Editing an antibody Fv against UPF0435 protein ABE41_009555

The target was UPF0435 protein ABE41_009555 from Bacillales: MDLTNENHENLAFMIESLKKKLQLVNGGLIQPEDYELNKYDDIKELYDMVMKMPSFSIRDMEGIVEELASLKKK

The starting Fv, numbered sequentially along each chain, was: VH: QVQLVQSGAEVKKPGASVKVSCKASGYTFTRGRFHWVRQAPGQGLEWVGWIYMRFSYAFYAQKFRGRVTMTRDTSISTAYMELSRLRSDDTAVYYCARGYYSEGGGRNALGPWGRGTLVTVSS VL: QAVLTQPPSVSGAPGQRVTISCTGSSSLIGARNLVHWYQQLPGTAPKLLIYENNKRPSGVPDRFSGSKSGTSASLAITGLQAEDEADYYCQSKDRKSYEWVFGGGTQLTVL

Predicted starting complex, target first:
């Protein structure tokens, strides 16, 4: 996958990957449909950071989830 | 108003390390990124890196990777930058700055800024 | 190694209009990049002047304005005043490296 191509498929992939890495199994809180392409760069940066982290504490996960939620549309 | 208060000037010899601190007041310290930017005498601004305040992640300019470490202590609202293996061309004013809070997002611009910490490296 | 390029100096008389350009690669000044401008008065820390291409923080006079078109950004100062004599920097975030990149700076002299 080439994430330099900014489209909804890649955005959804990044959101689903973040959910999996953060172990967010409840389906209602974070969904790919909550995000728009105007935040693509912000989501990609967060994705790149989180995927490089070997582990994170519960406080880290809360901070990452909060950052991800702040990027929702509206 | 949020103020960023930096530690005092330092004089170091080549090969030493320096640790600069930046203390912030107010609620905004718990959000976003804390940046470090340096300016050598008579030169332009040069970005060093940032640390994320809410989770354990820092990101450094390629030029400084391997020599810089950024940390924070959220209990005292303080960010730190440590630069090791100092050389004379590391002489600069080191500024801390917060991501500018706006409705467009806190990662866009930098402000407020600290007053800077002069680090002088001379043999 | 991406660079933002500014003229090293510009000058103008009081009351005139000056512009300061900022150019760079499409990873720095492309359609999705946001450009910010800083004023640095002599002996002081930089101060945010314009953010997100054309927005002014509270307290910045409306004689300062910014624009972006294509791969170029511009800072305009109208009604030039002696206290505008300062260094001005553009800045963006490189979409390839994620690094914050400043232009080399422009020294504005008010004659």
């Amino acid at each position: 996958m080439d994430l330099t191509n900014e489209n909804h498929e890649n955005l959804a992939f990044m959101i689903e990957s973040l959910k999996k890495k953060l172990q967010l199994v409840n389906g209602g809180l974070i969904q790919p449909e909550d995000y728009e392409l105007n935040k693509y760069d912000d989501i990609k940066e967060l994705y790149d950071m989180v995927m490089k982290m070997p582990s994170f504490s519960i406080r880290d996960m809360e901070g990452i989830v909060e950052e991800l939620a702040s990027l929702k549309k509206k | 108003q949020v103020q960023l208060v930096q530690s005092g000037a330092e004089v170091k010899k080549p090969g030493a390390s320096v640790k600069v601190s930046c203390k912030a007041s107010g609620y905004t310290f718990t959000r976003g990124r804390f940046h470090w930017v340096r300016q050598a005498p008579g030169q332009g601004l040069e970005w060093v890196g940032w640390i994320y305040m809410r989770f354990s992640y820092a990101f450094y300019a390629q030029k400084f990777r391997g020599r810089v470490t950024m940390t924070r202590d959220t209990s005292i609202s303080t960010a730190y930058m440590e630069l090791s293996r100092l050389r004379s061309d590391d002489t600069a004013v080191y500024y801390c700055a917060r991501g500018y809070y706006s409705e467009g997002g806190g990662r866009n611009a930098l402000g407020p800024w600290g007053r800077g910490t002069l680090v002088t490296v001379s043999s | 190694q991406a660079v933002l390029t500014q003229p090293p100096s510009v000058s103008g008389a009081p009351g005139q209009r000056v512009t300061i350009s900022c150019t760079g690669s499409s990873s720095l000044i492309g359609a999705r990049n946001l450009v910010h401008w800083y004023q640095q008065l002599p002996g002081t820390a930089p101060k945010l002047l314009i953010y997100e291409n054309n927005k002014r923080p509270s307290g910045v006079p409306d004689r300062f304005s910014g624009s972006k078109s294509g791969t170029s950004a511009s800072l305009a100062i109208t009604g030039l005043q002696a206290e505008d004599e300062a260094d001005y920097y553009c800045q963006s975030k490189d979409r390839k490296s994620y690094e914050w990149v400043f232009g080399g700076g422009t020294q504005l002299t008010v004659l």

Nothing was measured in a lab, so every structure and outcome here is a computed prediction.

The first mutant combined heavy-chain R54L and Y57F with light-chain R95G and W100S, and was predicted to bind about as well as the start, which remained the working design. Heavy-chain Phe57 still covered target Met49 and Met53, and light-chain Trp100 had been peripheral. Removing the arginines cost salt bridges to target Glu66, Glu6 and Asp41, but light-chain Arg32 picked up Asp41, which may have compensated.

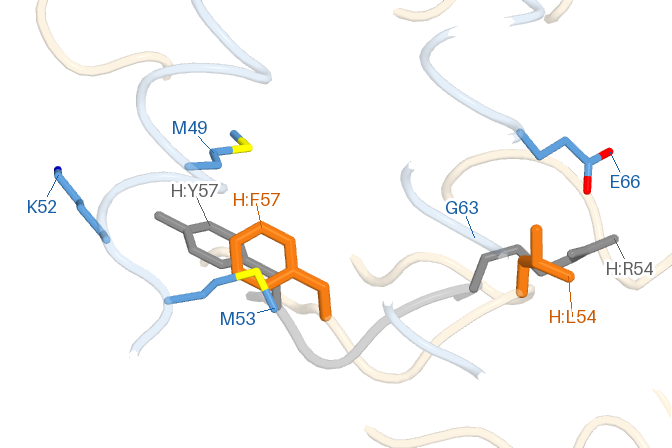
Heavy-chain R54L and Y57F, old side chains gray and new ones orange, with target Met49, Met53, Gly63 and Glu66 in blue. These views use one predicted model apiece and draw its polar contacts as dashes; a bond that most other predictions lack is treated as absent in the text.

With heavy-chain F55T and light-chain K93T, predicted affinity came out far behind the working design. Heavy-chain Phe55 had nestled among target Met53, Asp60, Gly63 and Ile64, while light-chain Lys93 paired with target Glu45. Threonine supplies neither a broad ring nor a charge, so either loss could have mattered. The mutant could not be placed reliably on the target.

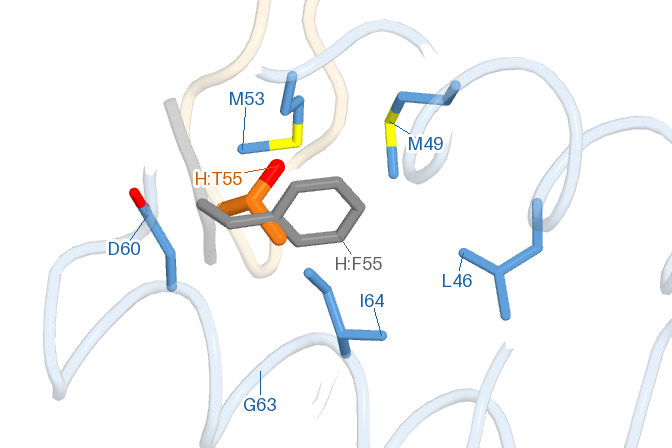
Heavy-chain F55T with target Met53, Asp60, Gly63 and Ile64.

The outcome of heavy-chain F55Y and R107Y was a large loss of predicted binding. Again no dependable pose emerged. A hydroxyl at position 55 may suit its largely nonpolar surroundings poorly, but Tyr107 also could not reproduce the arginine's salt bridge to target Asp42, and the two effects were not separated.

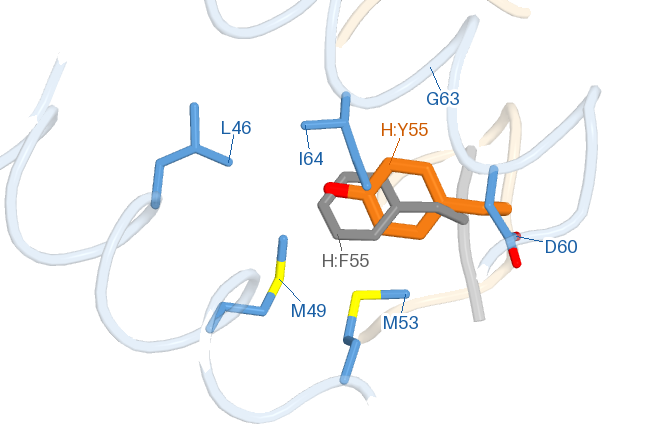
Heavy-chain F55Y with target Leu46, Met49, Met53 and Ile64.

For heavy-chain T28G, R54K and S56D with light-chain L34N, modelled binding was essentially unchanged, and the edits were dropped. Heavy-chain Lys54 preserved the salt bridge to target Glu66, whereas Asp56 gave up serine's hydrogen bonds to target Asp60 without an evident net cost. The other two positions made no lasting target contact before or after.

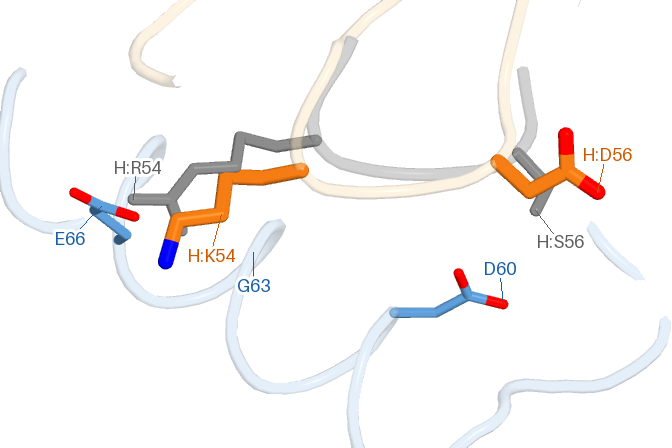
Heavy-chain R54K and S56D with target Asp60, Gly63 and Glu66.

Heavy-chain Y52N with light-chain R32N fell behind the working design in predicted affinity. The tyrosine had leaned on and hydrogen-bonded to target Glu67, and the arginine had formed a salt bridge with target Glu6. The shorter, neutral asparagines hardly reached those partners. The pose also shifted, and heavy-chain Ser56 lost its backbone hydrogen bond to target Asp60.

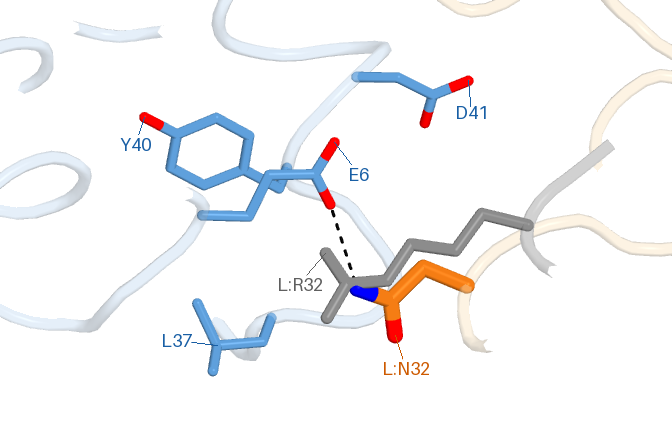
Light-chain R32N with target Glu6, Leu37, Tyr40 and Asp41.

Heavy-chain R31I and Y57K with light-chain K93V and Y98G brought a large predicted loss of binding. With no trustworthy pose, only the old contacts offered clues. Heavy-chain Arg31 had been marginal, but Y57K put a charge where a ring had covered target Met49 and Met53. The light-chain edits removed the side chains that paired with target Glu45 and hydrogen-bonded to Lys44 and Asp48.

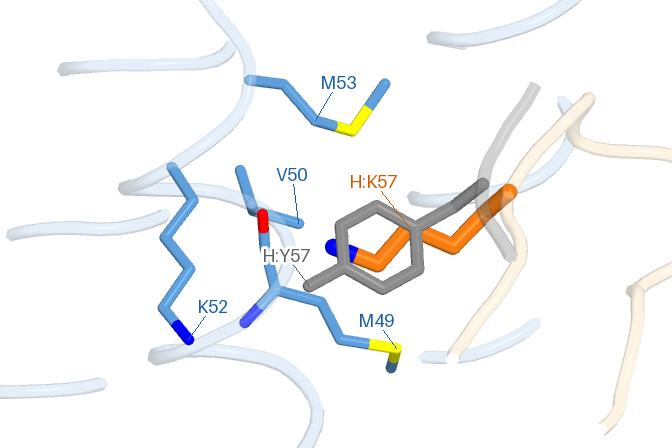
Heavy-chain Y57K, laid onto the earlier design's pose, with target Met49, Val50, Lys52 and Met53.

The heavy-chain R31Y and R33S mutant was predicted to bind worse. Position 31 only grazed target Glu66 with either side chain, so the likelier cause was losing the salt bridge from Arg33 to target Glu45. Heavy-chain Tyr52 also lost its hydrogen bond to target Glu67, and light-chain Tyr98 no longer rested against Glu45.

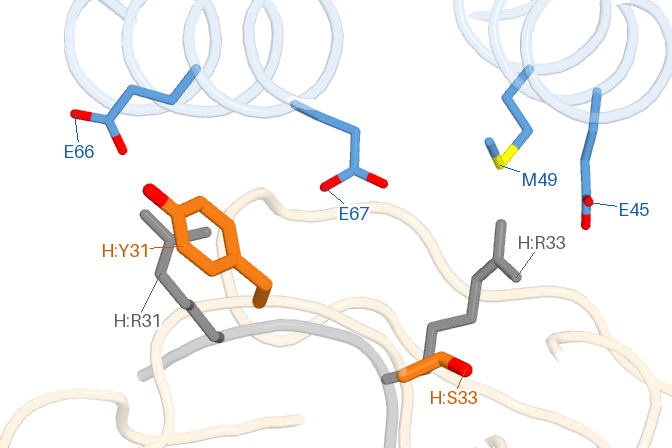
Heavy-chain R31Y and R33S with target Glu45, Met49, Glu66 and Glu67.

With heavy-chain Y52S and R54S, predicted affinity came out ahead, and this became the working design. The serines surrendered a hydrogen bond to target Glu67 and a salt bridge to Glu66, although Ser54 stayed against target Gly63. Meanwhile heavy-chain Phe55 reached target Leu46. Smaller neighbours may have let the ring settle more comfortably, but neither edit was tested alone.

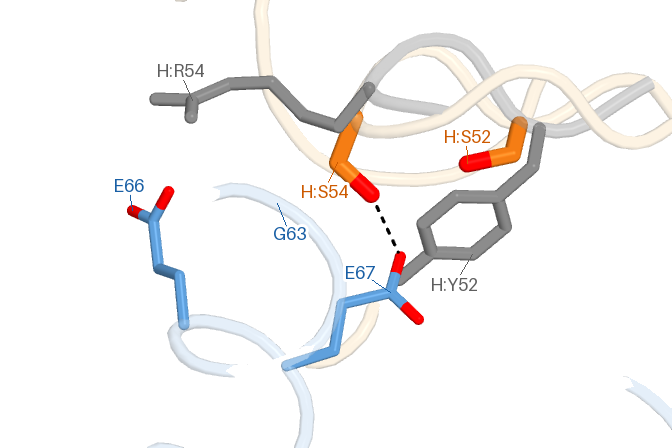
Heavy-chain Y52S and R54S with target Gly63, Glu66 and Glu67.

The outcome of heavy-chain S52Y and S54H was a loss of predicted binding. Tyr52 lay against target Glu67 again, without its earlier hydrogen bond, and His54 kept the contact with target Gly63. Heavy-chain Phe55 lost target Leu46, which suggested that the two bulkier neighbours had altered how its ring sat.

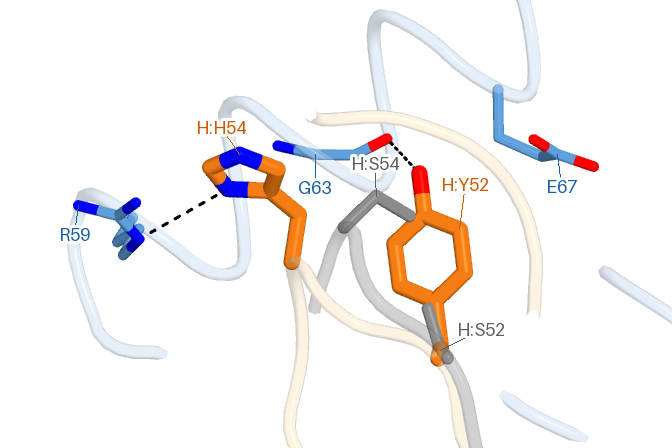
Heavy-chain S52Y and S54H with target Arg59, Gly63 and Glu67.

For heavy-chain S54T with light-chain Y98Q, the modelled interface was weaker. Heavy-chain Thr54 kept target Gly63 and added a hydrogen bond to Glu67. Light-chain Gln98, however, merely brushed target Glu45, where tyrosine had lain across Glu45 and Asp48 and hydrogen-bonded to Lys44 and Asp48. Losing that ring and hydroxyl probably outweighed the new bond.

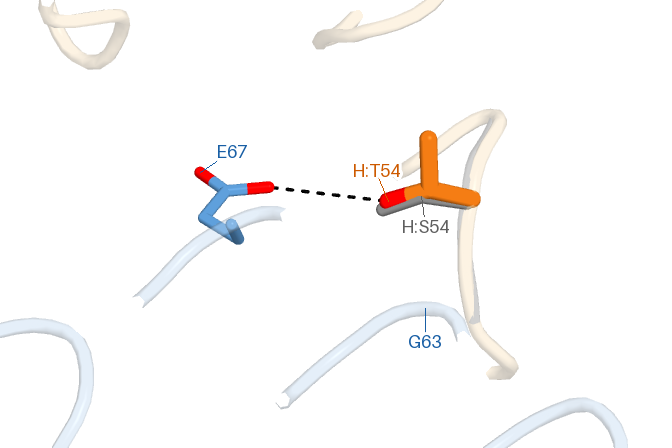
Heavy-chain S54T with target Gly63 and Glu67.

Heavy-chain S52Y, S56D, Y101S and G104S together trailed the working design in computed affinity. In a shifted pose, Tyr52 met target Met49 and Glu67, while Asp56 retained only the backbone hydrogen bond to target Asp60. Ser101 lost faint contacts with target Glu67 and Ser70, and position 104 stayed unengaged. Placing one acid beside another may have hurt, but S56D had been tolerated in an earlier combination, so the cause remained unclear.

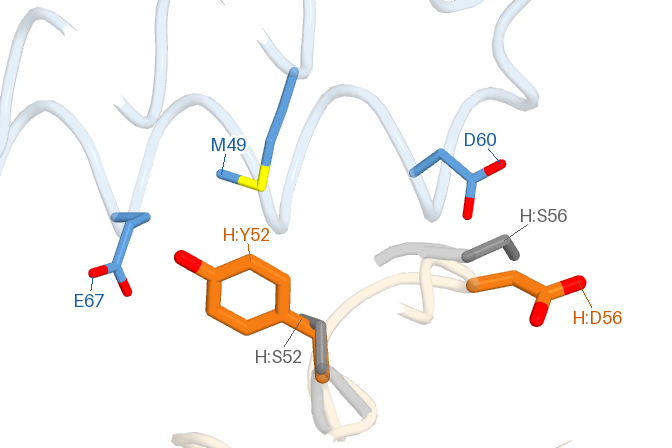
Heavy-chain S52Y and S56D with target Met49, Asp60 and Glu67.

Heavy-chain R31K, F55E and Y101T with light-chain Y98I produced a large loss of predicted binding. The Fv took a different pose, with heavy-chain Lys31, Glu55 and Thr101 near the target's N-terminus and light-chain Ile98 against target Asn38 and Lys39. Glutamate was plausibly a poor match for the phenylalanine's old site, where nonpolar target Leu46, Met53 and Ile64 adjoin acidic Asp60, though the other edits may have contributed.

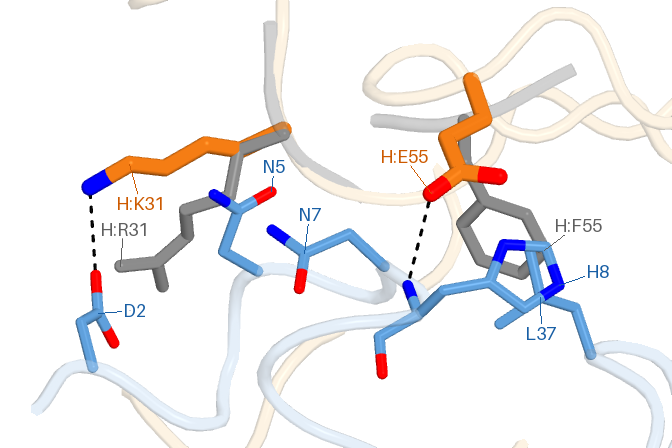
Heavy-chain F55E and R31K, with the old binder laid onto the new pose, beside target Asp2, Asn7 and His8.

The heavy-chain S56Y and G104A mutant was predicted to bind much like the working design and was not kept. Tyr56 lost serine's side-chain hydrogen bond to target Asp60 but retained the backbone one, which may explain why so large a replacement was tolerated. Ala104 only skimmed target Lys39 and Lys74, where glycine had made no stable contact.

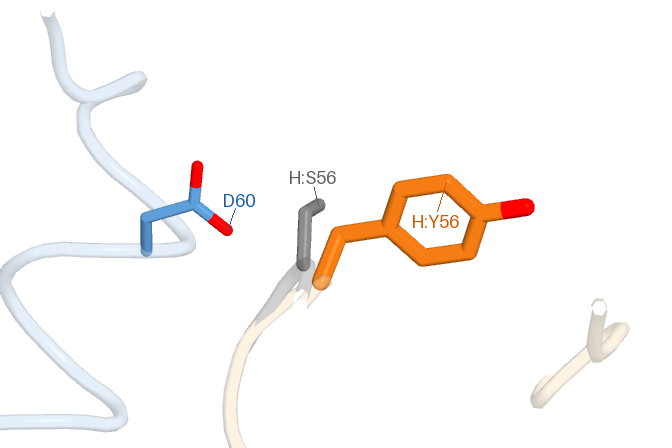
Heavy-chain S56Y with target Asp60.

With heavy-chain S52T, S54D and Y57F plus light-chain R32S, predicted affinity came out far behind. Heavy-chain Asp54 brought a negative charge close to target Glu66 and Glu67, and light-chain Ser32 lost the salt bridge to target Glu6. Both changes plausibly worsened the charge match. In the heavy chain, Thr52 made no stable contact, Phe57 lost target Met53, and Phe55 lost target Leu46 while gaining Gly63.

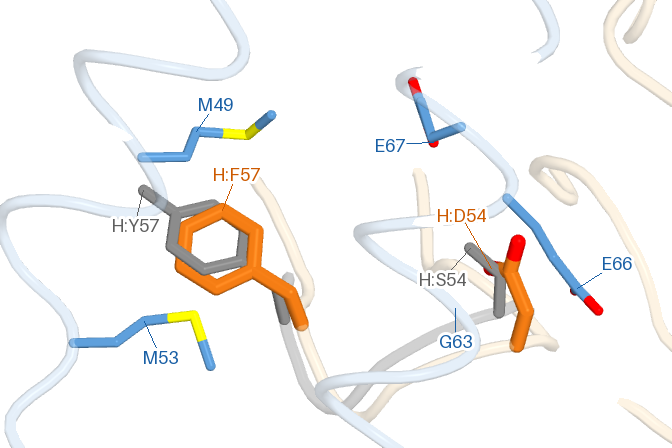
Heavy-chain S54D and Y57F with target Met49, Met53, Glu66 and Glu67.

The outcome of heavy-chain S54L and S56W with light-chain K93Y and Y98H was a large predicted loss of binding. No reliable pose was found. Earlier mutants had tolerated leucine at heavy-chain 54 and an aromatic at 56, so the light-chain edits looked more suspect: they replaced the lysine paired with target Glu45 and the tyrosine bonded to target Lys44 and Asp48. Crowding by tryptophan was also possible.

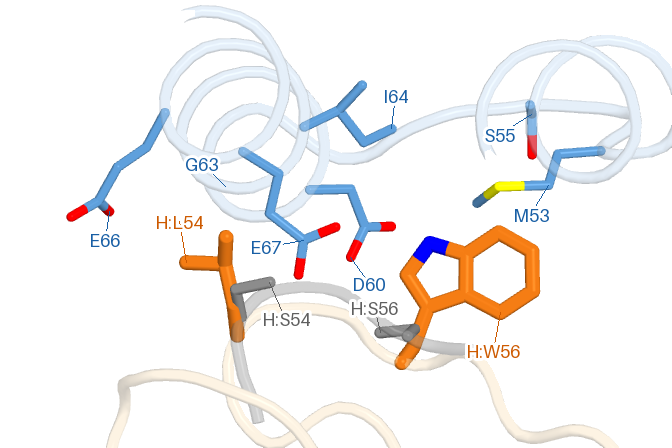
Heavy-chain S54L and S56W, laid onto the earlier design's pose, with target Met53, Asp60, Gly63 and Glu67.

For heavy-chain S52Y, Y57L and E103D with light-chain R95K, modelled binding improved, and all four edits entered the working design. Heavy-chain Tyr52, with serine still at 54, regained both its close contact and its hydrogen bond with target Glu67. Heavy-chain Leu57 kept target Met49 and Met53, and nearby heavy-chain Phe59 now reached Met49, perhaps because leucine left more room. Light-chain Lys95 preserved the salt bridges to target Glu6 and Asp41, while heavy-chain 103 remained unengaged. Heavy-chain Phe55 gained target Gly63 but lost Leu46 and Met53, so reaching Leu46 was apparently not essential. No single edit could be credited.

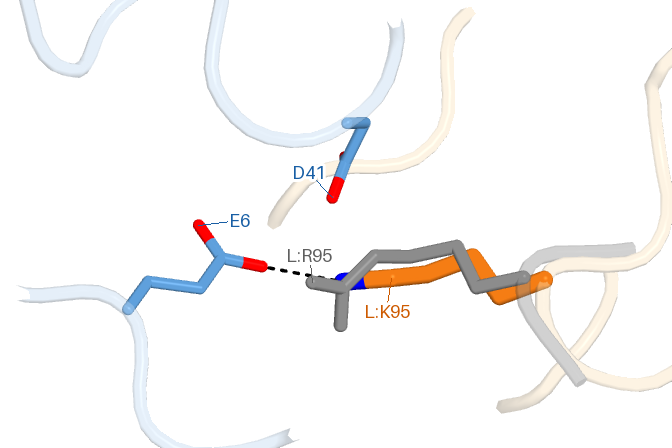
Light-chain R95K with target Glu6 and Asp41.

Heavy-chain S54N with light-chain K95R came out about even in predicted affinity, leaving the working design unchanged. Heavy-chain Asn54 sat closer against target Gly63 than serine had and hydrogen-bonded to Glu66, with no evident benefit. Light-chain Arg95 made the same salt bridges to target Glu6 and Asp41 as lysine, suggesting that either positive side chain served.

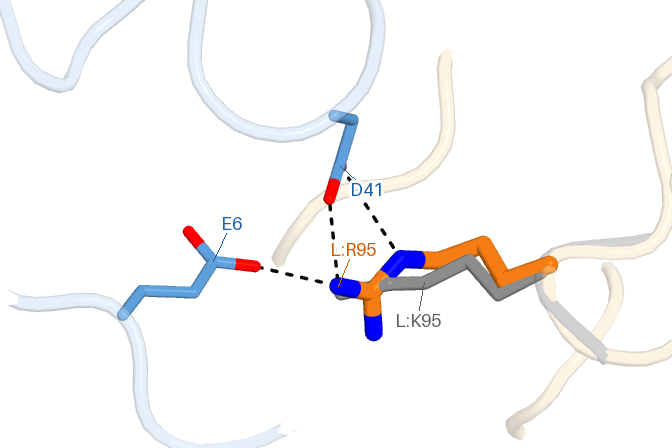
Light-chain K95R with target Glu6 and Asp41.

The best design overall carried heavy-chain R54S, Y57L and E103D and light-chain R95K, with heavy-chain Tyr52 restored. Its interface was confidently modelled, and it was predicted to bind far better than the start. Its sequence was: VH: QVQLVQSGAEVKKPGASVKVSCKASGYTFTRGRFHWVRQAPGQGLEWVGWIYMSFSLAFYAQKFRGRVTMTRDTSISTAYMELSRLRSDDTAVYYCARGYYSDGGGRNALGPWGRGTLVTVSS VL: QAVLTQPPSVSGAPGQRVTISCTGSSSLIGARNLVHWYQQLPGTAPKLLIYENNKRPSGVPDRFSGSKSGTSASLAITGLQAEDEADYYCQSKDKKSYEWVFGGGTQLTVL

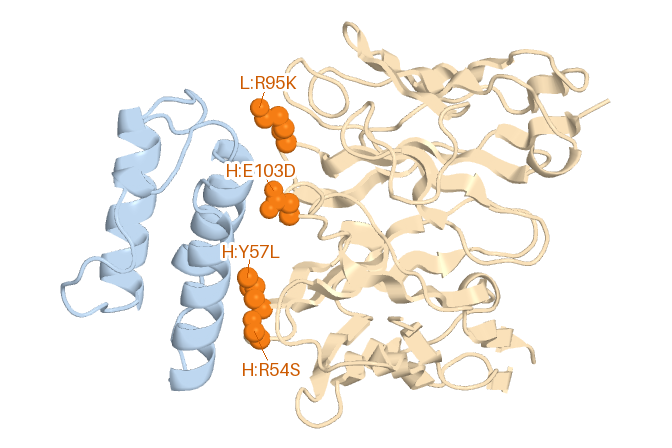
The final complex, with the target pale blue, the binder pale orange and side chains that differ from the start as orange spheres.

Taken together, the predictions favored a nonpolar centre surrounded by partners for the target's acids. Heavy-chain CDR2 supplied the centre, with Phe55 against the target helix at Gly63 and Ile64, Trp50 and Phe59 on target Met49, and Leu57 across target Met49 and Met53. Around it they favored positive side chains: heavy-chain Arg33 and light-chain Lys93 for target Glu45, light-chain Arg32 for target Glu6, and heavy-chain Arg107 near target Asp42 and Glu67. Light-chain 95 accepted lysine or arginine, and even glycine in one combination. Tyrosine suited light-chain 98, facing target Lys44 and Asp48, while its value at heavy-chain 52 seemed to depend on the accompanying edits. Serine served well at heavy-chain 54 without being the only option, and heavy-chain 56 was fairly permissive.

The predictions argued against an acid at heavy-chain 54 or 55, a charge at heavy-chain 57, and removing the positive partners of target Glu45. Every mutant that replaced heavy-chain Phe55, light-chain Lys93 or light-chain Tyr98 was predicted to bind worse, usually far worse. Those edits always came with others, but these are the first residues to preserve.